A binder to this site on a response regulator transcription factor from the Terrabacteria group must satisfy two kinds of chemistry at once. The helical surface sets leucines, alanines and a phenylalanine beside several glutamates, so covering the nonpolar side chains risks stripping water from the charged ones. All structures and outcomes here are computed, and none has experimental support.

Target sequence: MSIPQPSLDRAPRPVSPAPLRVIVADAYAATRDVIEQVLAGERRFSVVGTAATLEETLHLLEESEPDILLVDPWLSGPAGLPACLAAKQFRPHLLLVALLPDEREDYRRAAQAVGADAALQKRQIARRLVSTLQDVLRTRRQ

Starting nanobody: DVQLVESGGGLVQPGGSLRLSCAASESILSFIGMAWYRQGPGEQRELVAVIYINGFTDYADSVKGRFTISRDNAKNMVYLLMSNLRPEDTAVYYCNRPGRTPWGQGTQVTVSS

Predicted structure:
């Protein structure tokens, strides 16, 4: 004999989804600081780690379960391409945004070669970072 | 925790070769990459070579063209083939996942006549 369960007790509504977990990888503290400042005003994102070197970046990718990687693809000089491709294979759902020094064609091709989901000039971070992330999320997964 | 055990070091004359081995307690395909490091007397530990999960490799400038990192996924082994060895290659060699602690005991490579 089973007892019917009352239907009047519902689970509380979720307050909001957990923030998307962001890693910032760039050799320059000024770049990392601006990104942290911009994202501190955004409840949808949480910077869970910053890295100044490739080794720190790889460690964070293994340990912090990031959703988003903001990375200078030249963090270790021209050899950073293999590491970025490895990150995408290691975490196939990782959204990768390449941080570029400028809009030159060779930089944009490098971003495509590493499998970046978007690219952003470093000088435009304060102005464009949030909208860039919103566009990537909209395009990738609505 | 992952255990990594280095072996294959020894005494060798300049110009000689050695192959170092790193045995992992888990599948090395569970890691984004595996690397060899070395620390010479009175020096800081330095990255020597890395092999990533996608098979790509990279090397320190001081060893390019002389050292080759490779892996055997079925045996959970990572190797460092060292050729044309020089006295400045004398060091304790360690394997690890990039950016990780702690370090194992390492394996000593000594290059002298």
């Amino acid at each position: 004999m089973s007892i019917p369960q009352p239907s009047l007790d519902r689970a509380p509504r979720p307050v909001s989804p957990a923030p998307l977990r962001v890693i910032v990888a760039d050799a320059y503290a000024a770049t990392r600081d601006v990104i942290e400042q911009v994202l501190a005003g955004e409840r949808r994102f949480s910077v869970v780690g910053t890295a100044a070197t490739l080794e720190e970046t790889l460690h964070l990718l293994e340990e912090s379960e990031p959703d988003i990687l903001l990375v200078d693809p030249w963090l270790s000089g021209p050899a950073g391409l293999p590491a970025c491709l490895a990150a995408k294979q290691f975490r196939p759902h990782l959204l990768l945004v390449a941080l570029l020094p400028d809009e030159r064609e060779d930089y944009r091709r490098a971003a495509q070669a590493v499998g970046a989901d978007a690219a952003l000039q470093k000088r435009q971070i304060a102005r464009r970072l949030v909208s860039t992330l919103q566009d990537v999320l909209r395009t990738r997964r609505q | 925790d992952v255990q990594l055990v280095e072996s294959g070091g020894g005494l060798v004359q300049p110009g000689g070769s050695l192959r170092l081995s790193c045995a992992a307690s888990e599948s090395i395909l569970s890691f984004i990459g595996m690397a060899w490091y070395r620390q010479g007397p009175g020096e800081q530990r330095e990255l020597v070579a890395v092999i990533y999960i996608n098979g790509f490799t990279d090397y320190a400038d001081s060893v390019k063209g002389r050292f080759t990192i490779s892996r055997d996924n079925a045996k959970n082994m990572v190797y460092l083939l060292m050729s044309n060895l020089r006295p400045e290659d004398t060091a304790v060699y360690y394997c690890n996942r990039p950016g990780r602690t702690p370090w194992g005991q390492g394996t000593q490579v000594t290059v002298s006549s």

Residues are numbered sequentially along each chain, without an antibody numbering scheme. Edits are always to the binder, and each design is built from and compared with the incumbent, the best design so far.

## Design 1: D58S

Binder D58, in CDR2, only grazes target A79. The D58S variant is predicted to be the stronger binder and becomes the incumbent. Serine settles against A79, probably because a small neutral group is easier than a carboxylate to place beside a methyl group.

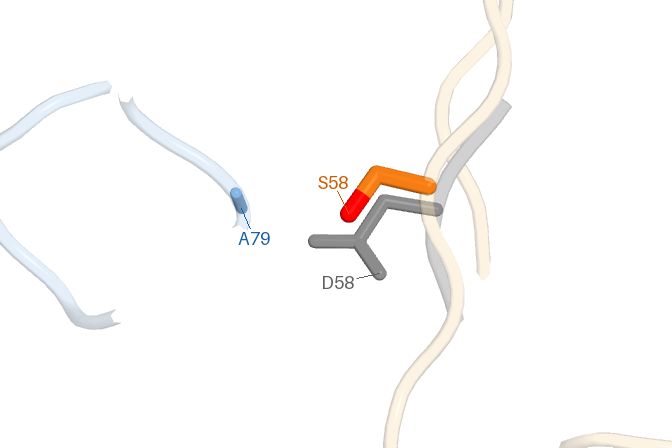
D58S beside target A79, with the old side chain gray, the new one orange and target residues blue. Only one of the repeated predictions is pictured each time, with dashes for its possible hydrogen bonds; the text goes by what most predictions agree on, which may be fewer bonds.

## Design 2: G33S+G99A

Binder G33, in CDR1, brushes target E62, while G99, in CDR3, brushes E55 and H59. The pair is predicted to weaken binding greatly and is discarded. S33 lightly touches target L58 and E62, and A99 rests on E55 and H59, but binder Y37 and Y52 lose packing against E55 and L58, respectively. The added bulk may displace these tyrosines, though neither edit can be singled out.

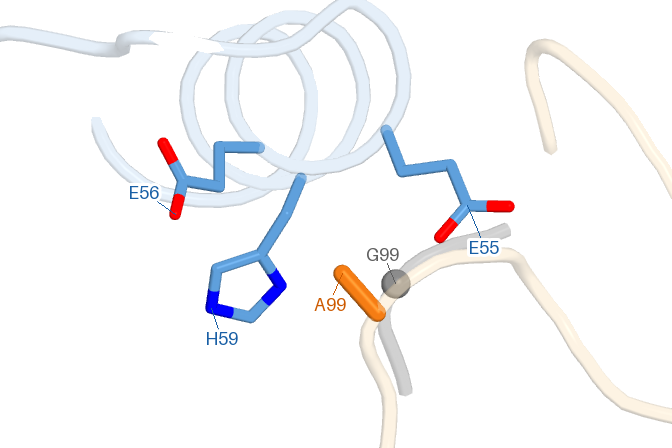
G99A with target E55, E56 and H59.

## Design 3: I32L+M34L

Binder I32 lies against target L58, L61, E62, A86, A87 and F90, and its backbone hydrogen-bonds to E62; M34 has no steady contact. Given I32L+M34L, the expected binding is about the same, so the incumbent stays. L32 keeps every contact except A87, and L34 gains none. The two isomers at position 32 seem to cover this nonpolar patch comparably.

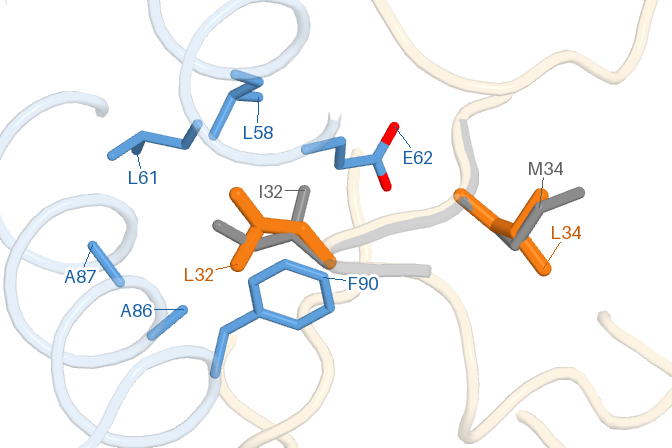
I32L+M34L with target L58, L61, E62, A86, A87 and F90.

## Design 4: P98N

Binder P98, in CDR3, rests on target L58. The predicted affinity of P98N declines from the incumbent's, and the edit is dropped. Asparagine only skims E55, L58 and H59, while binder I32 and Y37 lose packing against A87 and E55, respectively. Proline probably supplies both a nonpolar surface and a rigid loop.

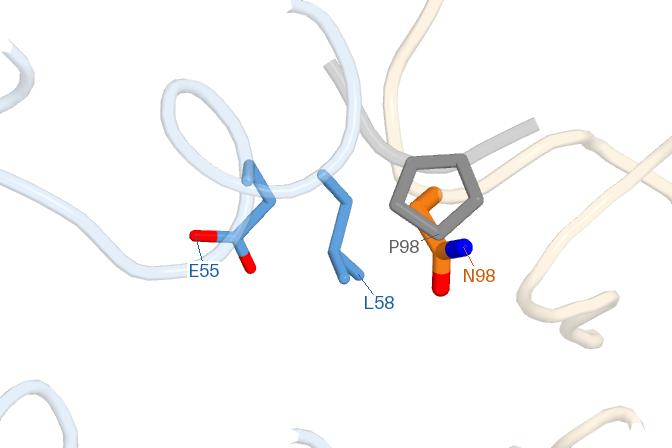
P98N with target E55 and L58.

## Design 5: I53S+N54T

In CDR2, I53 lightly touches target A86, Q89 and F90, and N54 sits on A86. The I53S+N54T variant is predicted to be much the weaker binder and is set aside. T54 lies against A86 and Q89, but S53 retains only a glancing contact with A86, and binder I32 and Y52 lose packing against A87 and L58, respectively. Reduced nonpolar cover near F90 is a plausible cause, although the edits are not separated.

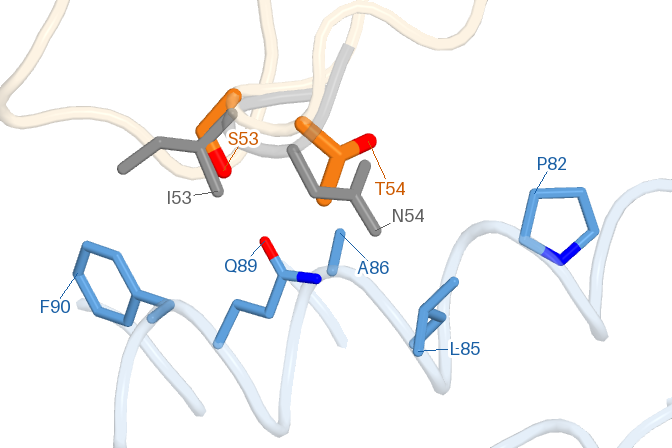
I53S+N54T with target P82, L85, A86, Q89 and F90.

## Design 6: L29S+I32L

Binder L29, in CDR1, has no steady target contact, whereas I32 covers the nonpolar patch. The computation predicts that L29S+I32L strengthens binding, and both edits join the incumbent. S29 still makes no steady contact, and L32 again gives up only A87. In CDR3, P98 gains packing on target E55 and R100 a hydrogen bond to H59. Since I32L made little difference alongside M34L, S29 may help indirectly through loop shape, but it is never tested alone.

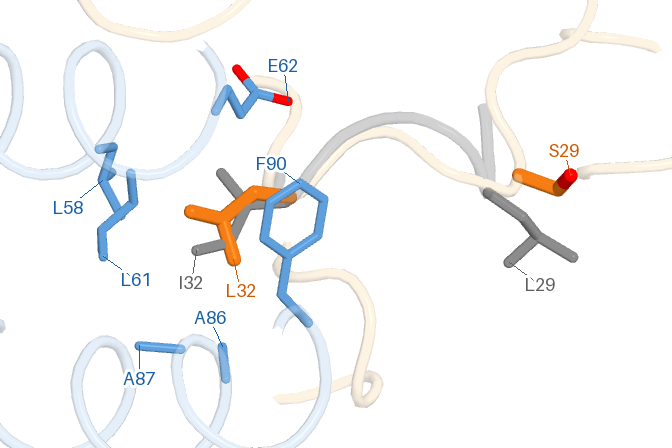
L29S+I32L with target L58, L61, E62, A86, A87 and F90.

## Design 7: L32V

Binder L32 now contacts target L58, L61, E62, A86 and F90. With L32V, binding is expected to diminish, so leucine stays. Valine keeps the backbone hydrogen bond but misses L61; binder Y52 also loses target L58, and R100 its hydrogen bond to H59. One carbon shorter, valine probably underfills the patch.

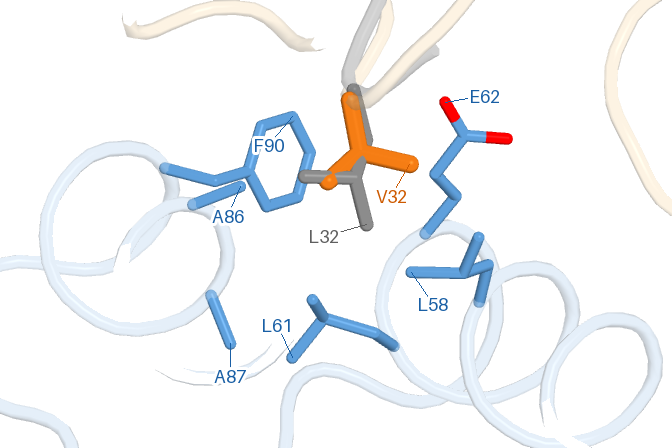
L32V with target L58, L61, E62, A86, A87 and F90.

## Design 8: P98Y+R100I

Binder P98 lies on target E55 and L58, while R100 forms salt bridges with E62 and E63 and a hydrogen bond to H59. Predicted affinity for P98Y+R100I falls far below the incumbent's, and neither edit is kept. No reliable binding pose emerges, so new contacts cannot be described. Lost charge pairing, crowding by tyrosine, or both could be responsible.

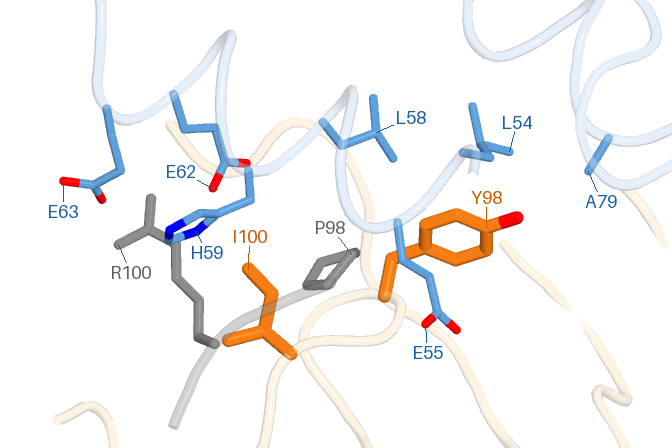
P98Y+R100I with target L54, E55, L58, H59, E62, E63 and A79.

## Design 9: R97N

Binder R97, in CDR3, forms a salt bridge with target E62. The R97N variant is modelled as a far weaker binder and is discarded. Asparagine still hydrogen-bonds to E62, but binder R100 loses its contacts with H59 and its packing on E63. A new bond from binder Y52 to the backbone of target A79 does not compensate. The acidic patch appears to need arginine's charge or reach.

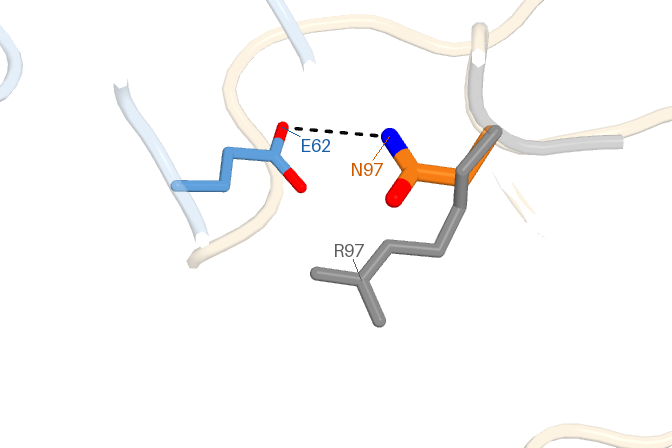
R97N with target E62.

## Design 10: G99R

Binder G99 makes only light contact with target E55 and H59. G99R is predicted to weaken binding sharply, and glycine remains. Arginine lies against E55, E56 and H59 without forming a salt bridge, and binder R100 loses its packing on H59. In this background, the new side chain may disturb its neighbour's placement.

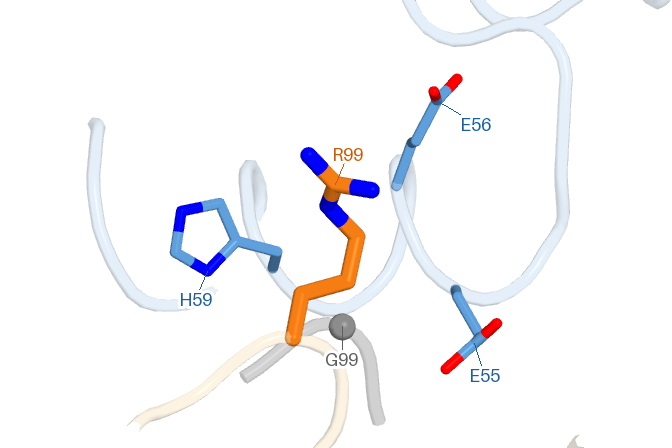
G99R with target E55, E56 and H59.

## Design 11: G33S

In the current incumbent, binder G33 has no steady target contact. Given G33S, improved binding is expected, and the edit is carried forward. Serine just reaches target L58, while binder R100 loses its hydrogen bond to H59. These contacts hardly explain the gain; serine may instead steady the loop beside L32. The result casts suspicion on G99A in design 2, although positions 29 and 32 have since changed.

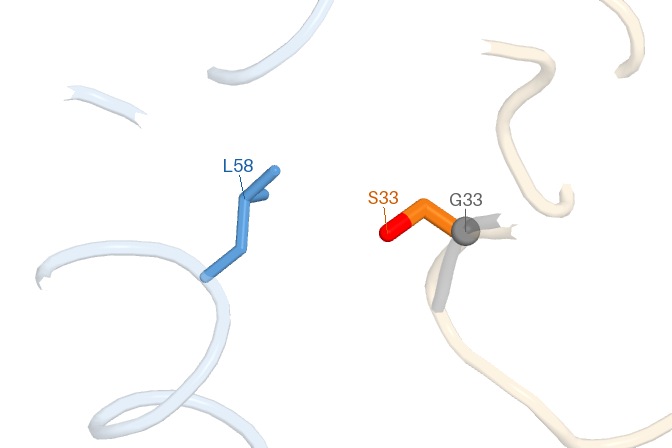
G33S with target L58.

## Design 12: T57Q

Binder T57, in CDR2, grazes target P82. Predicted affinity for T57Q shows no real departure from the incumbent's, and threonine is retained. Glutamine touches P82 just as lightly, suggesting that this position is too peripheral for the exchange to matter.

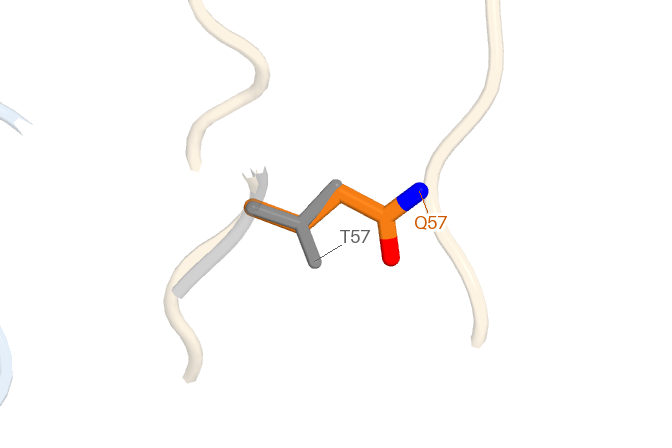
T57Q, with no target residue close enough to be drawn.

## Design 13: L32M

Binder L32 spans target L58, L61, E62, A86 and F90. The L32M variant is predicted to be the weaker binder and is not adopted. Methionine keeps all these contacts and adds A87, and binder S58 gains a hydrogen bond to the backbone of target A79. The contacts thus do not explain the decline, though a flexible, unbranched chain may cost more to immobilize.

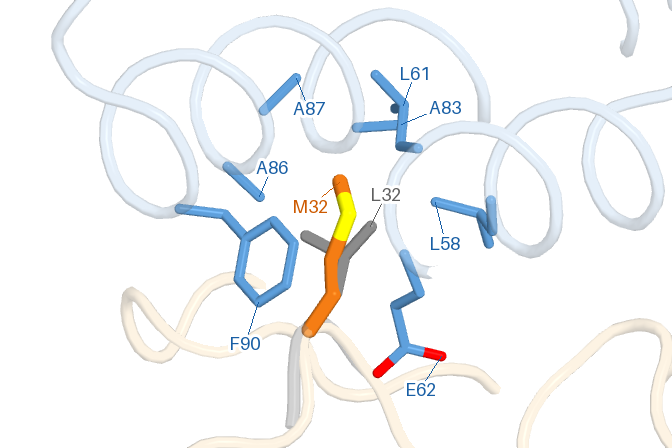
L32M with target L58, L61, E62, A83, A86, A87 and F90.

## Design 14: L32Q

This edit replaces the same leucine, seated among target L58, L61, A86 and F90, with a polar amide. L32Q is predicted to weaken binding severely, so the incumbent stands. The complex has no dependable pose. Burying an amide among nonpolar side chains probably sacrifices hydration without supplying hydrogen-bond partners.

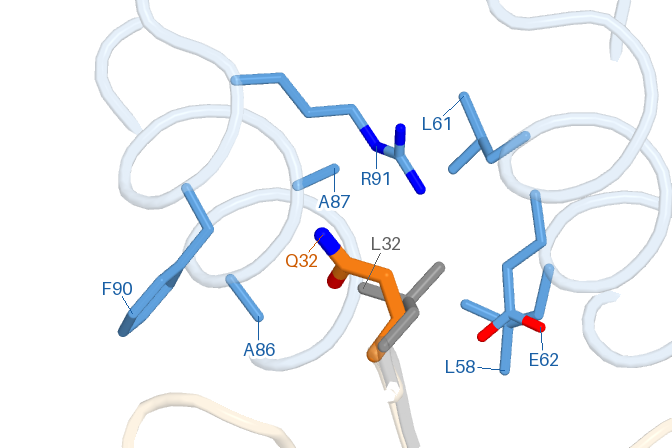
L32Q with target L58, L61, E62, A86, A87, F90 and R91.

## Design 15: S30N+S33T

In CDR1, S30 brushes target F90 and S33 brushes target L58. With S30N+S33T, expected binding is greatly diminished, and both serines stay. N30 remains marginal at F90, while T33 presses more closely on L58. Threonine's branch may crowd the interface, but the contacts show no clear cause, and N30 could equally be responsible.

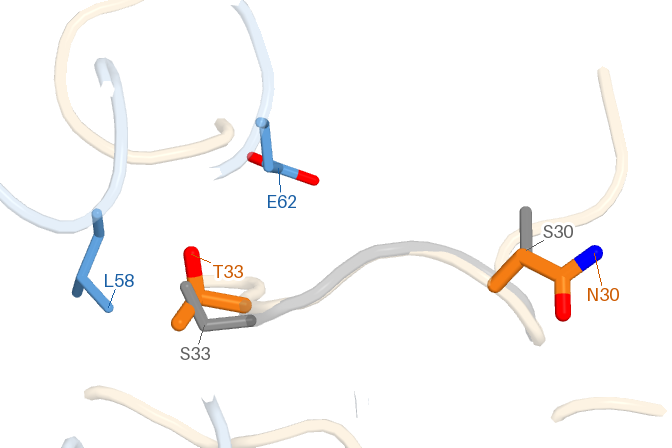
S30N+S33T with target L58 and E62.

## Design 16: G99R

Binder G99 still skims target E55 and H59, but the incumbent now carries S33. Predicted affinity for G99R is about level with the incumbent's, and glycine is kept. Arginine again meets E55, E56 and H59; this time binder L47 gains packing on E55, and binder S58 bonds to the backbone of target A79. The contrast with design 10 suggests that the cost of arginine depends on its surroundings.

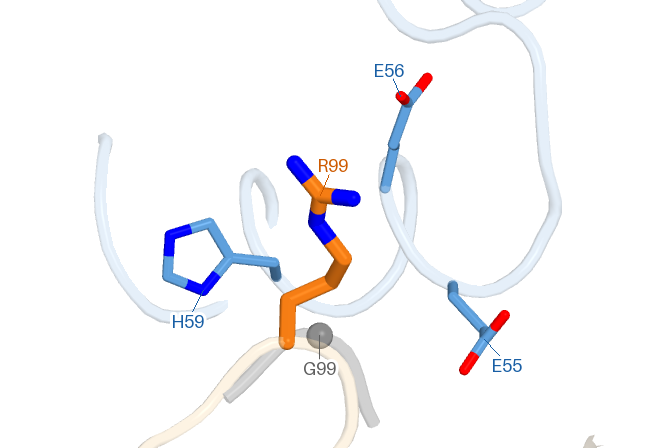
G99R in the S33 background, with target E55, E56 and H59.

## What the predictions favor

The best design overall is design 11, which carries L29S+I32L+G33S+D58S. It is predicted to bind far better than the starting nanobody, with a confidently modelled interface.

Final sequence: DVQLVESGGGLVQPGGSLRLSCAASESISSFLSMAWYRQGPGEQRELVAVIYINGFTSYADSVKGRFTISRDNAKNMVYLLMSNLRPEDTAVYYCNRPGRTPWGQGTQVTVSS

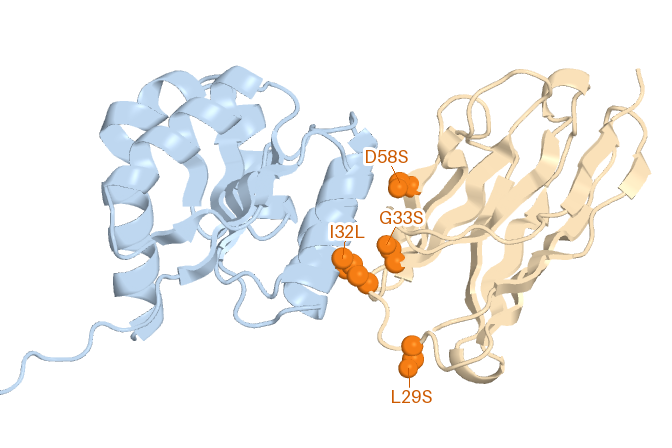
The final complex, with the target pale blue, the binder pale orange and side chains that differ from the start as orange spheres.

The predictions favor a branched aliphatic residue, leucine or isoleucine, at binder position 32, covering target L58, L61, A86 and F90 while its backbone bonds to E62. Valine and methionine fare worse there, and glutamine far worse. Binder Y52, I53, N54 and F56 extend this cover across the target surface from P82 to F90.

On the acidic side, the favored arrangement pairs binder R97 with target E62 and R100 with E62 and E63, although only R97 is tested alone. Binder Y37 hydrogen-bonds to E55, and proline at 98 rests on E55 and L58. At the margins, serine is favored at binder positions 33 and 58, and possibly 29.

The changes to avoid are polar groups in the nonpolar patch, loss of the CDR3 arginines or proline, and enlargement of G99, which never improves predicted binding. Additional contacts alone are a poor guide to what this target prefers.